# Tuning a minibinder against a CoA-binding protein

The target is a CoA-binding protein from Falsigemmobacter, or possibly one domain of it.

Target sequence: MQNSKENSIDQAISAAGVVAVVGFSANADRPVWGVSQYLQAAGLRIIPVNPGLAGQVLMGEKVYASLSEIPAEIPVDTVDVFRRSDQVPAIAAEAIAHLPYLRTLWLQMGVTSPEARALSEEKGVIFVEDRCLKVEHRLRAV

Starting minibinder, 63 residues: NYRRIMIIILKIMLERLDDMLVRLQRALARAKNEKVRILIRIMIRGVRKMYDEVYRELERLLQ

Computed backbone of the complex, before any changes:
């Protein structure tokens, strides 16, 4: 039987429908590209977020400069973060403040934040860190 | 160019490690023998560790 961390990952994946990808990149060599491609092929809607790419259309979606610029009508339930750990507290605060459907804050491999964990838990947002959403999704899509 | 070749190899390794994790999980779901299940779990932990190391090295080279 998996521990409570794995149960949270199960809940996050089963509830995921619209994923905002912070740190999105058009460079196909970056893991964020392959993760985003996998998730979209699996039926999830991918909302790319990167100020340097803002205004382009990638993954069939407009790239937004920030989470707060995503229209509230887009029901982002999951934020998947490919940024340095020291950038995460601001991203977490923005996500929680501006995304009315947010259910999960997911930090990718090598990304951790005690501050973001505390804020997420206080606000009832599922928090995952140091895990790859593609890998965990594939493991559960048997 | 060494760096470019390494990036290609690390990308290939990530894809294969990802596939291996899925195959091991499927094998675990089917396994009935407790000793076999324990071995598969050990293998999954090892593959996750290798995935993490390859992922981090790929990110380092792309900086």
């Amino acid at each position: 039987m998996q521990n409570s961390k794995e149960n949270s990952i199960d809940q996050a994946i089963s509830a995921a429908g619209v994923v905002a990808v912070v740190g999105f990149s058009a460079n196909a060599d970056r893991p964020v590209w392959g993760v985003s491609q996998y998730l979209q092929a699996a039926g999830l809607r991918i909302i790319p977020v990167n100020p340097g790419l803002a205004g382009q259309v990638l993954m069939g979606e407009k790239v937004y400069a920030s989470l707060s610029e995503i229209p509230a009508e887009i029901p982002v339930d999951t934020v998947d973060v490919f940024r340095r750990s020291d950038q995460v507290p601001a991203i977490a605060a923005e996500a929680i403040a501006h995304l009315p459907y947010l259910r999960t804050l997911w930090l990718q491999m090598g990304v951790t934040s005690p501050e973001a964990r505390a804020l997420s838990e206080e606000k009832g947002v599922i928090f995952v860190e140091d895990r790859c959403l593609k890998v965990e999704h594939r493991l559960r899509a048997v | 160019n060494y760096r470019r070749i390494m990036i290609i190899i690390l990308k290939i390794m990530l894809e294969r490690l990802d596939d291996m994790l899925v195959r091991l999980q499927r094998a675990l779901a089917r396994a009935k023998n407790e000793k076999v299940r324990i071995l598969i779990r050990i293998m999954i932990r090892g593959v996750r560790k290798m995935y993490d190391e390859v992922y981090r090295e790929l990110e380092r080279l792309l900086q």

The binder lays two helices across the site. The first runs past the target's D29, K134, R138 and L139. The second covers a nonpolar patch formed by target residues P31, M109 and V135, bordered by the charged R30, D130, R131 and E136.

All structures and outcomes here are computed predictions, and real binding may differ. Each trial alters the template, meaning the best design so far, and is judged against it.

## Trial 1: L to R at position 62

Q: What does arginine do near the end of the binder's second helix?

A: The modelled interaction gets much weaker, so leucine stays. L62 rests against the target's D29 and R30, with a backbone hydrogen bond to R30. The variant cannot be placed reliably on the target, perhaps because it sets a positive charge beside R30.

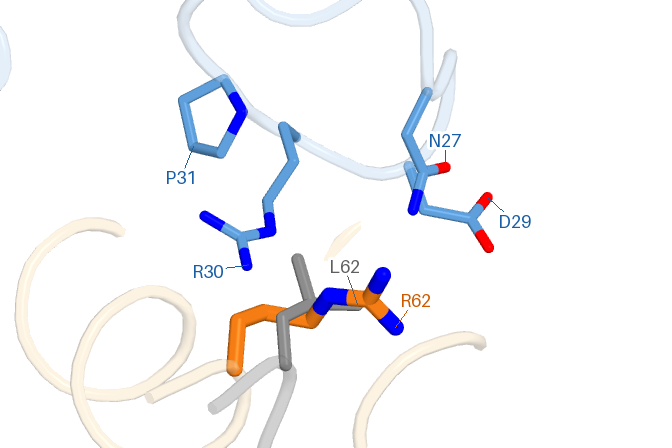
L to R at position 62, with the old side chain gray, the new one orange, and target residues N27, D29, R30 and P31 blue. Dashes in these pictures mark polar contacts in a single prediction; the text follows the consensus of the predictions, so the two can differ.

## Trial 2: Y to F at position 51

Q: What happens when this second-helix ring loses its hydroxyl?

A: The modelled interaction gets stronger, and F51 enters the template. Tyrosine lies against the target's M109 and V135, whereas phenylalanine meets C132 and V135. This largely nonpolar patch probably suits a ring with no polar tip to bury.

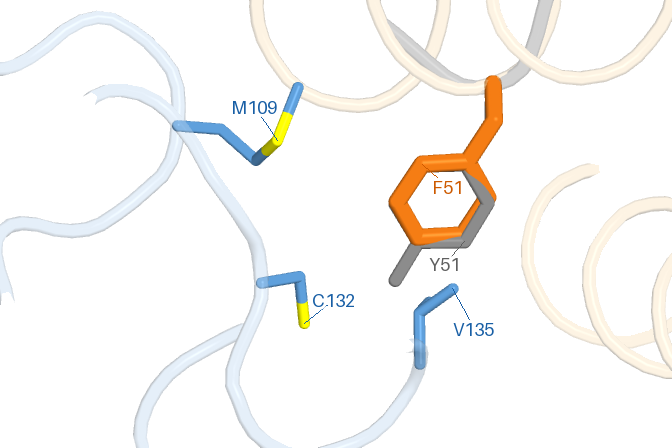
Y to F at position 51, with target residues M109, C132 and V135.

## Trial 3: Y to W at position 55

Q: How does a larger ring fare one helical turn along?

A: It makes the modelled interaction much stronger, and W55 is kept. Tyrosine touches the target's P31 and M109. Tryptophan holds on to both and extends to V35, F82 and C132, while the binder's F51 gains contact with target M109. The broad indole ring appears to cover nonpolar surface that tyrosine cannot reach.

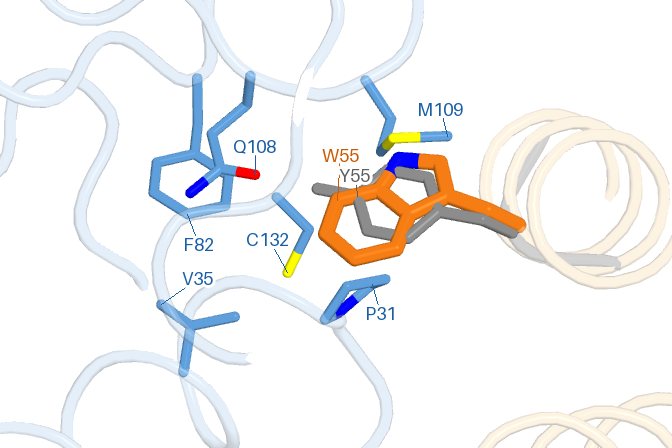
Y to W at position 55, with target residues P31, V35, F82, Q108, M109 and C132.

## Trial 4: R to Y at position 48

Q: What comes of trading a charge for a ring in the second helix?

A: A much weaker modelled interaction, so R48 remains. Arginine forms a salt bridge with the target's E136, despite sitting near its positive R131. Tyrosine hydrogen-bonds to E136 and presses against that residue, M109 and V135. The added packing apparently cannot make up for the lost charge pair.

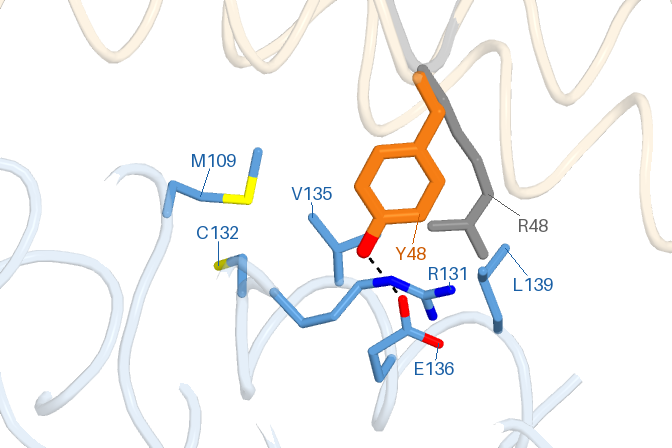
R to Y at position 48, with target residues including M109, R131, V135 and E136.

## Trial 5: R to S at position 48

Q: And a small polar side chain in the same place?

A: Again the modelled interaction is much weaker, and the template keeps arginine. No dependable bound arrangement emerges with serine. Neither replacement can form a salt bridge with target E136, suggesting that this attraction outweighs any repulsion from target R131.

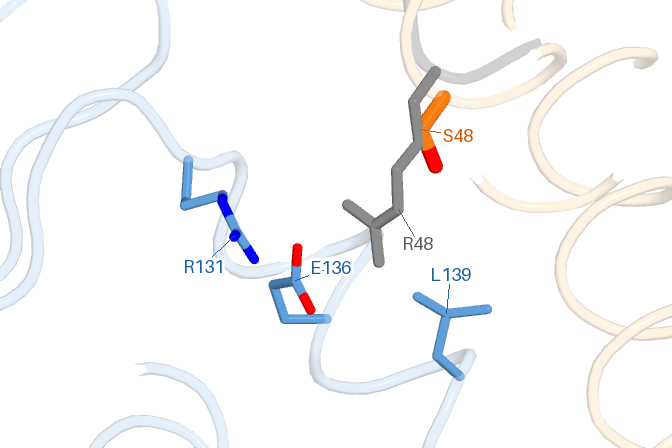
R to S at position 48, with target residues R131, E136 and L139.

## Trial 6: D to K at position 52

Q: What does reversing this second-helix charge do?

A: The modelled interaction strengthens, and K52 is carried forward. Both side chains touch the target's M109, but aspartate puts a negative charge near target D130, whereas lysine forms a salt bridge with it. Turning repulsion into attraction is the likely benefit. The binder's W55 also gains a hydrogen bond to the backbone of target M109.

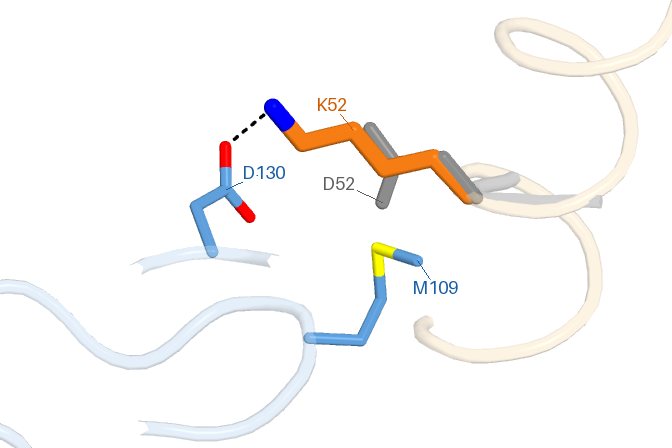
D to K at position 52, with target residues M109 and D130.

## Trial 7: L to M at position 21

Q: Does a more flexible nonpolar side chain matter in the first helix?

A: The modelled interaction stays about the same, and the template is unchanged. Leucine only grazes the target's V135 and L139. Methionine settles against V135, but that closer fit brings no clear gain.

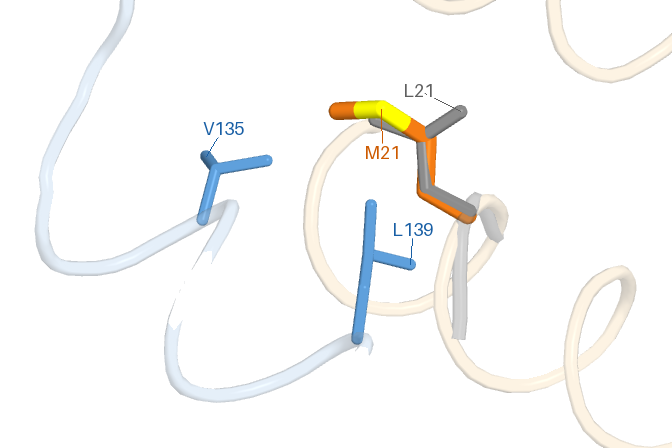
L to M at position 21, with target residues V135 and L139.

## Trial 8: R to K at position 41

Q: What if one positive residue replaces another in the second helix?

A: There is little change in the modelled interaction, so R41 stays. Arginine has no consistent partner on the target, and lysine merely brushes the target's M1. Neither seems to contribute much to the interface.

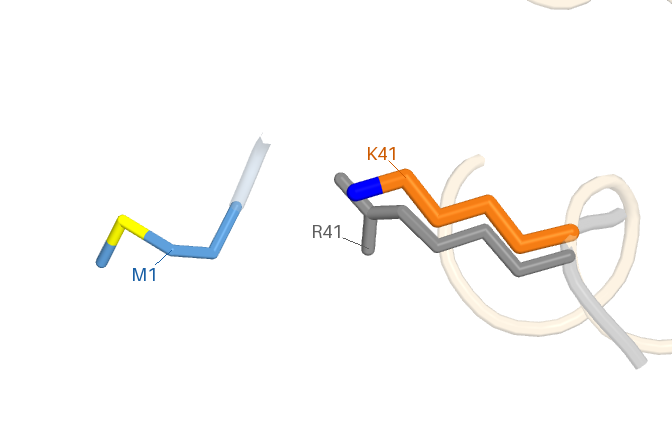
R to K at position 41, with target residue M1.

## Trial 9: E to D at position 15

Q: How does shortening this first-helix acid play out?

A: The modelled interaction holds level, and E15 is retained. Although it pairs with target K134 in the starting design, E15 has no lasting contact in the current template. Aspartate only just reaches K134. Elsewhere, the binder's Q25 picks up target V142 without evident benefit.

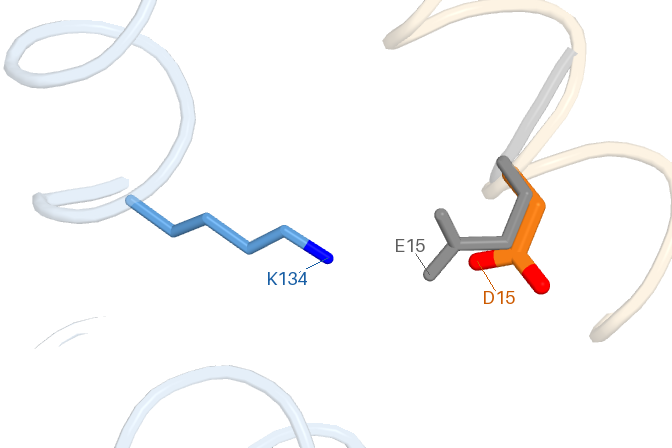
E to D at position 15, with target residue K134.

## Trial 10: L to M at position 21, A to N at 29, R to L at 56 and R to E at 60

Q: What do these four substitutions, spread over both helices, do together?

A: The modelled interaction gets stronger, and all four join the template. M21 rests on target V135, which leucine only skims. N29 hydrogen-bonds to the backbone of target V142, and L56 lightly touches the target's M109 and G110, where neither old residue had a steady contact. Position 60 has no regular partner before or after. The binder's Q25 also gains contact with V142.

No single substitution can take the credit, although M21 alone made no clear difference in trial 7.

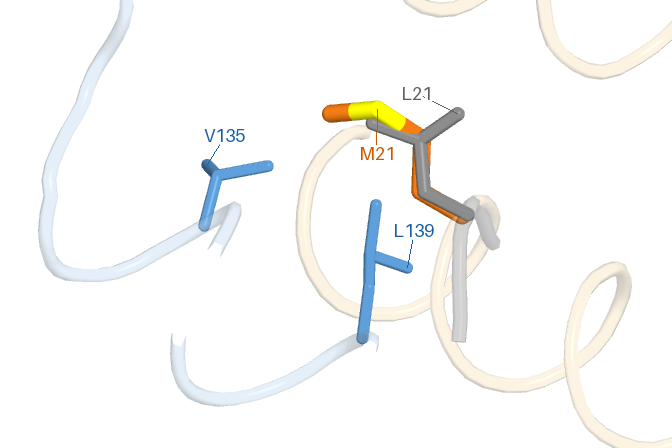
L to M at position 21, with target residues V135 and L139.

## Trial 11: K to Y at position 11

Q: What is the effect of an aromatic residue early in the first helix?

A: It weakens the modelled interaction, so K11 stays. Lysine both lies against the target's D29 and forms a salt bridge with it. Tyrosine preserves only the packing, which suggests that the positive charge matters beside this acidic loop residue.

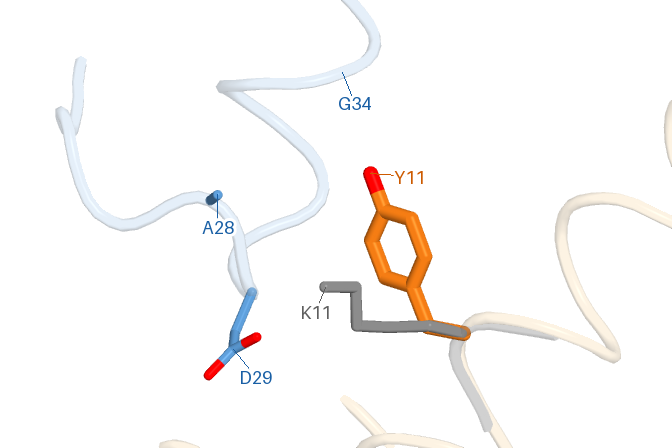
K to Y at position 11, with target residues A28, D29 and G34.

## Trial 12: K to R at position 35

Q: Does the choice of positive side chain matter early in the second helix?

A: The modelled interaction is essentially unchanged, and lysine remains. Neither residue makes sustained contact with the target, so their different shapes probably have little to act on.

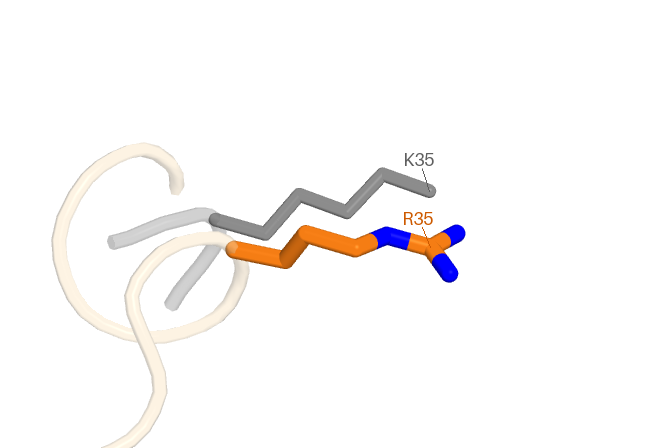
K to R at position 35, with no target residue near enough to draw.

## Trial 13: K to Y at position 52

Q: How does tyrosine compare with the lysine introduced here earlier?

A: The modelled interaction comes out weaker, and K52 is kept. Tyrosine still touches the target's M109 and also leans on its D130, but a hydrogen bond to D130 replaces the salt bridge. With lysine favored over both aspartate and tyrosine, a positive charge looks like the best match tried for this acid.

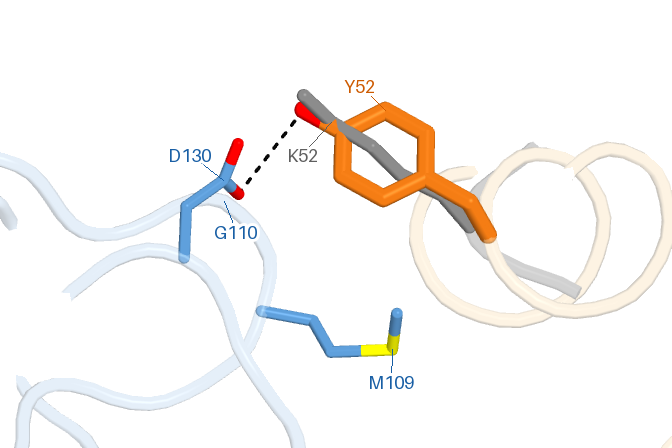
K to Y at position 52, with target residues M109, G110 and D130.

## Trial 14: F to V at position 51

Q: What happens when a small branched side chain replaces this ring?

A: The modelled interaction weakens, leaving F51 in place. Phenylalanine spans the target's M109, C132 and V135, while valine reaches only M109. The binder's M21 also shifts from target V135 to L139, and its R48 comes to rest on target R131. Taken with trial 2, this suggests that the position needs bulk as well as nonpolar character.

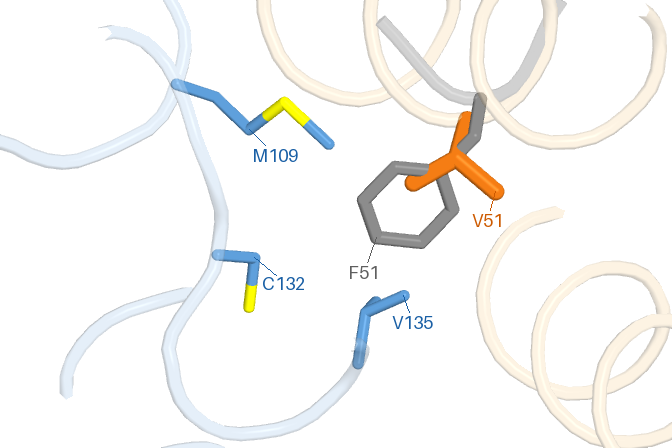
F to V at position 51, with target residues M109, C132 and V135.

## Trial 15: R to I at position 26

Q: How does a nonpolar residue fare late in the first helix?

A: It leaves the modelled interaction much as it was, so R26 stays. Both side chains lie against the target's V142. The carbon stretch of arginine may already supply what isoleucine offers.

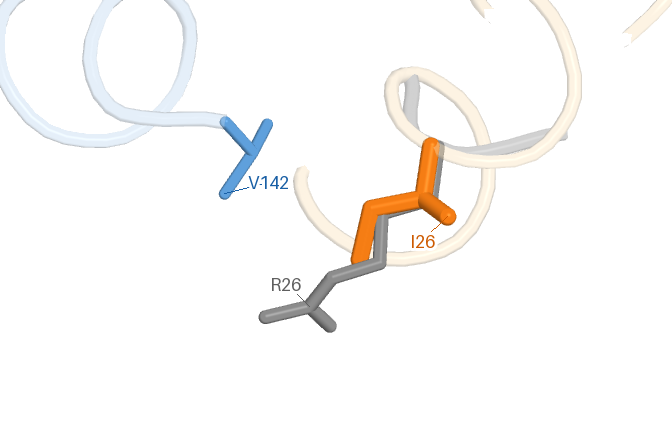
R to I at position 26, with target residue V142.

## Trial 16: V to L at position 47

Q: What does a slightly longer side chain do here in the second helix?

A: The modelled interaction is about as strong as before, and V47 remains. Neither residue consistently engages the target. A salt bridge between the binder's R4 and target D29 disappears, a distant change that the contacts at position 47 do not explain.

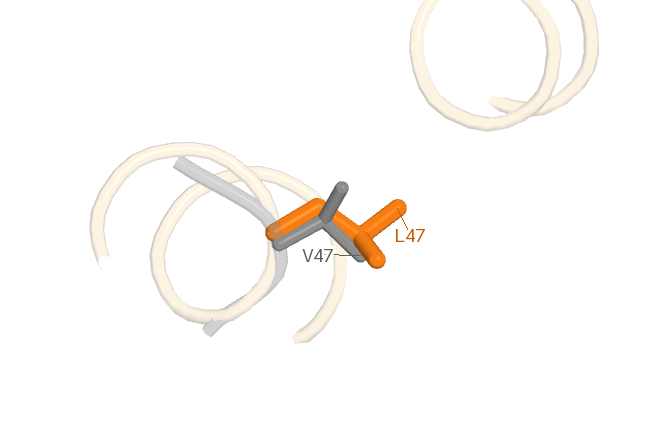
V to L at position 47, with no target residue within drawing range.

## Trial 17: Q to D at position 63

Q: What if the binder ends in an acidic residue?

A: No real shift appears in the modelled interaction, and the template keeps Q63. Glutamine hardly reaches the target's R30, while aspartate forms a salt bridge with it. However, the binder's W55 loses its hydrogen bond to the backbone of target M109. The two changes may cancel, or a charge pair at a loose chain end may count for little.

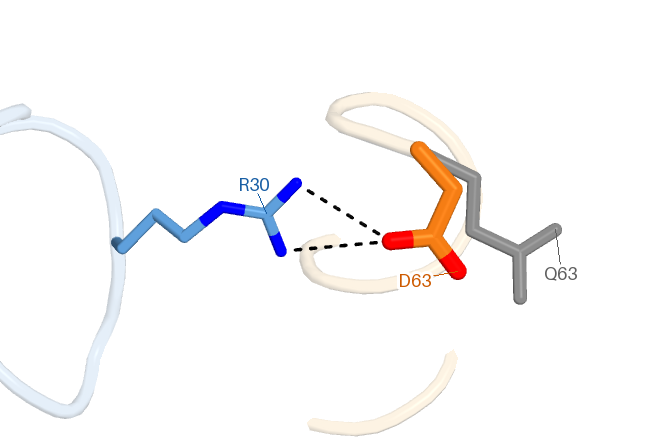
Q to D at position 63, with target residue R30.

## Trial 18: I to H at position 7, D to W at 19, N to I at 29 and W to R at 55

Q: What follows from making these four substitutions at once?

A: The modelled interaction becomes much weaker, and none is adopted. In the template, I7 touches target D29, D19 pairs with target R138, N29 hydrogen-bonds to the backbone of target V142, and W55 covers the nonpolar patch. The variant has no trustworthy placement, so its contacts are unknown. Putting a charge where tryptophan sat is a plausible cause, but the trial cannot separate it from the other substitutions.

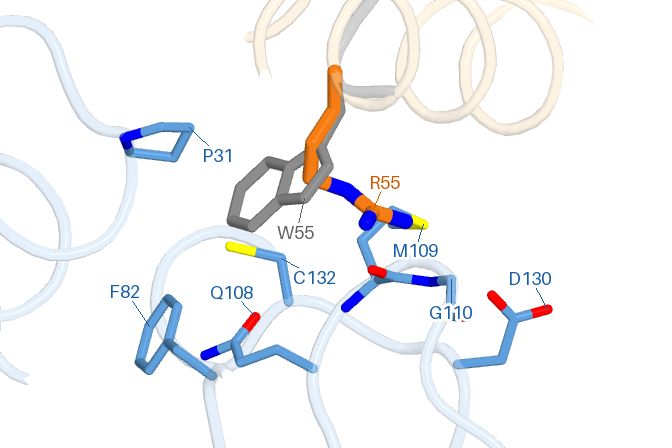
W to R at position 55, overlaid on the template's pose, with target residues including P31, F82, M109 and C132.

## The resulting design

The best design is the template from trial 10, whose modelled interaction is much stronger than the starting design's and whose interface is confidently predicted. It carries M21, N29, F51, K52, W55, L56 and E60.

Final sequence: NYRRIMIIILKIMLERLDDMMVRLQRALNRAKNEKVRILIRIMIRGVRKMFKEVWLELEELLQ

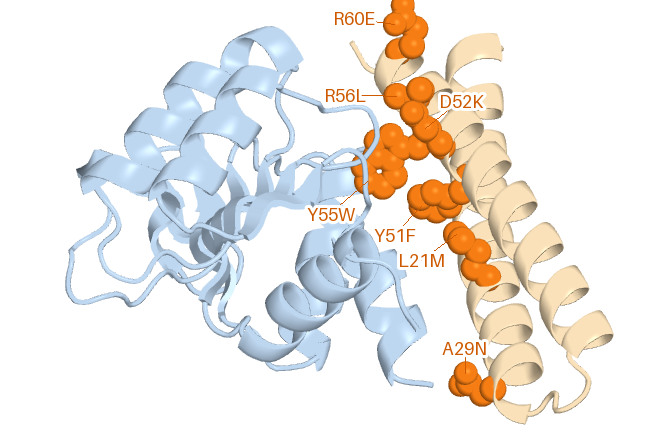
The final complex, with the target pale blue, the binder pale orange and side chains that differ from the start as orange spheres.

## What this target wants from a binder

The predictions favor large aromatic side chains on the binder's second helix. Tryptophan at 55 covers the target's P31, V35, F82, Q108, M109 and C132, while phenylalanine at 51 spans its M109, C132 and V135.

Around that core, they favor positive residues facing the target's acids: K11 with target D29, R48 with target E136, and K52 with target D130. Leucine is preferred to arginine at 62, beside target R30. The model also pairs the binder's D18 and D19 with target R138, and places its M21 and N29 at target V135 and V142, though no trial shows an individual benefit from these.

The predictions argue against giving up the positive charge at 11, 48 or 52, even when a tyrosine there keeps or adds packing. They also disfavor a small side chain or a ring hydroxyl at 51, and the smaller tyrosine at 55. The substitutions tried at 15, 26, 35, 41, 47 and 63 leave the modelled interaction about the same, so the aromatic core and its neighboring charge pairs deserve attention first.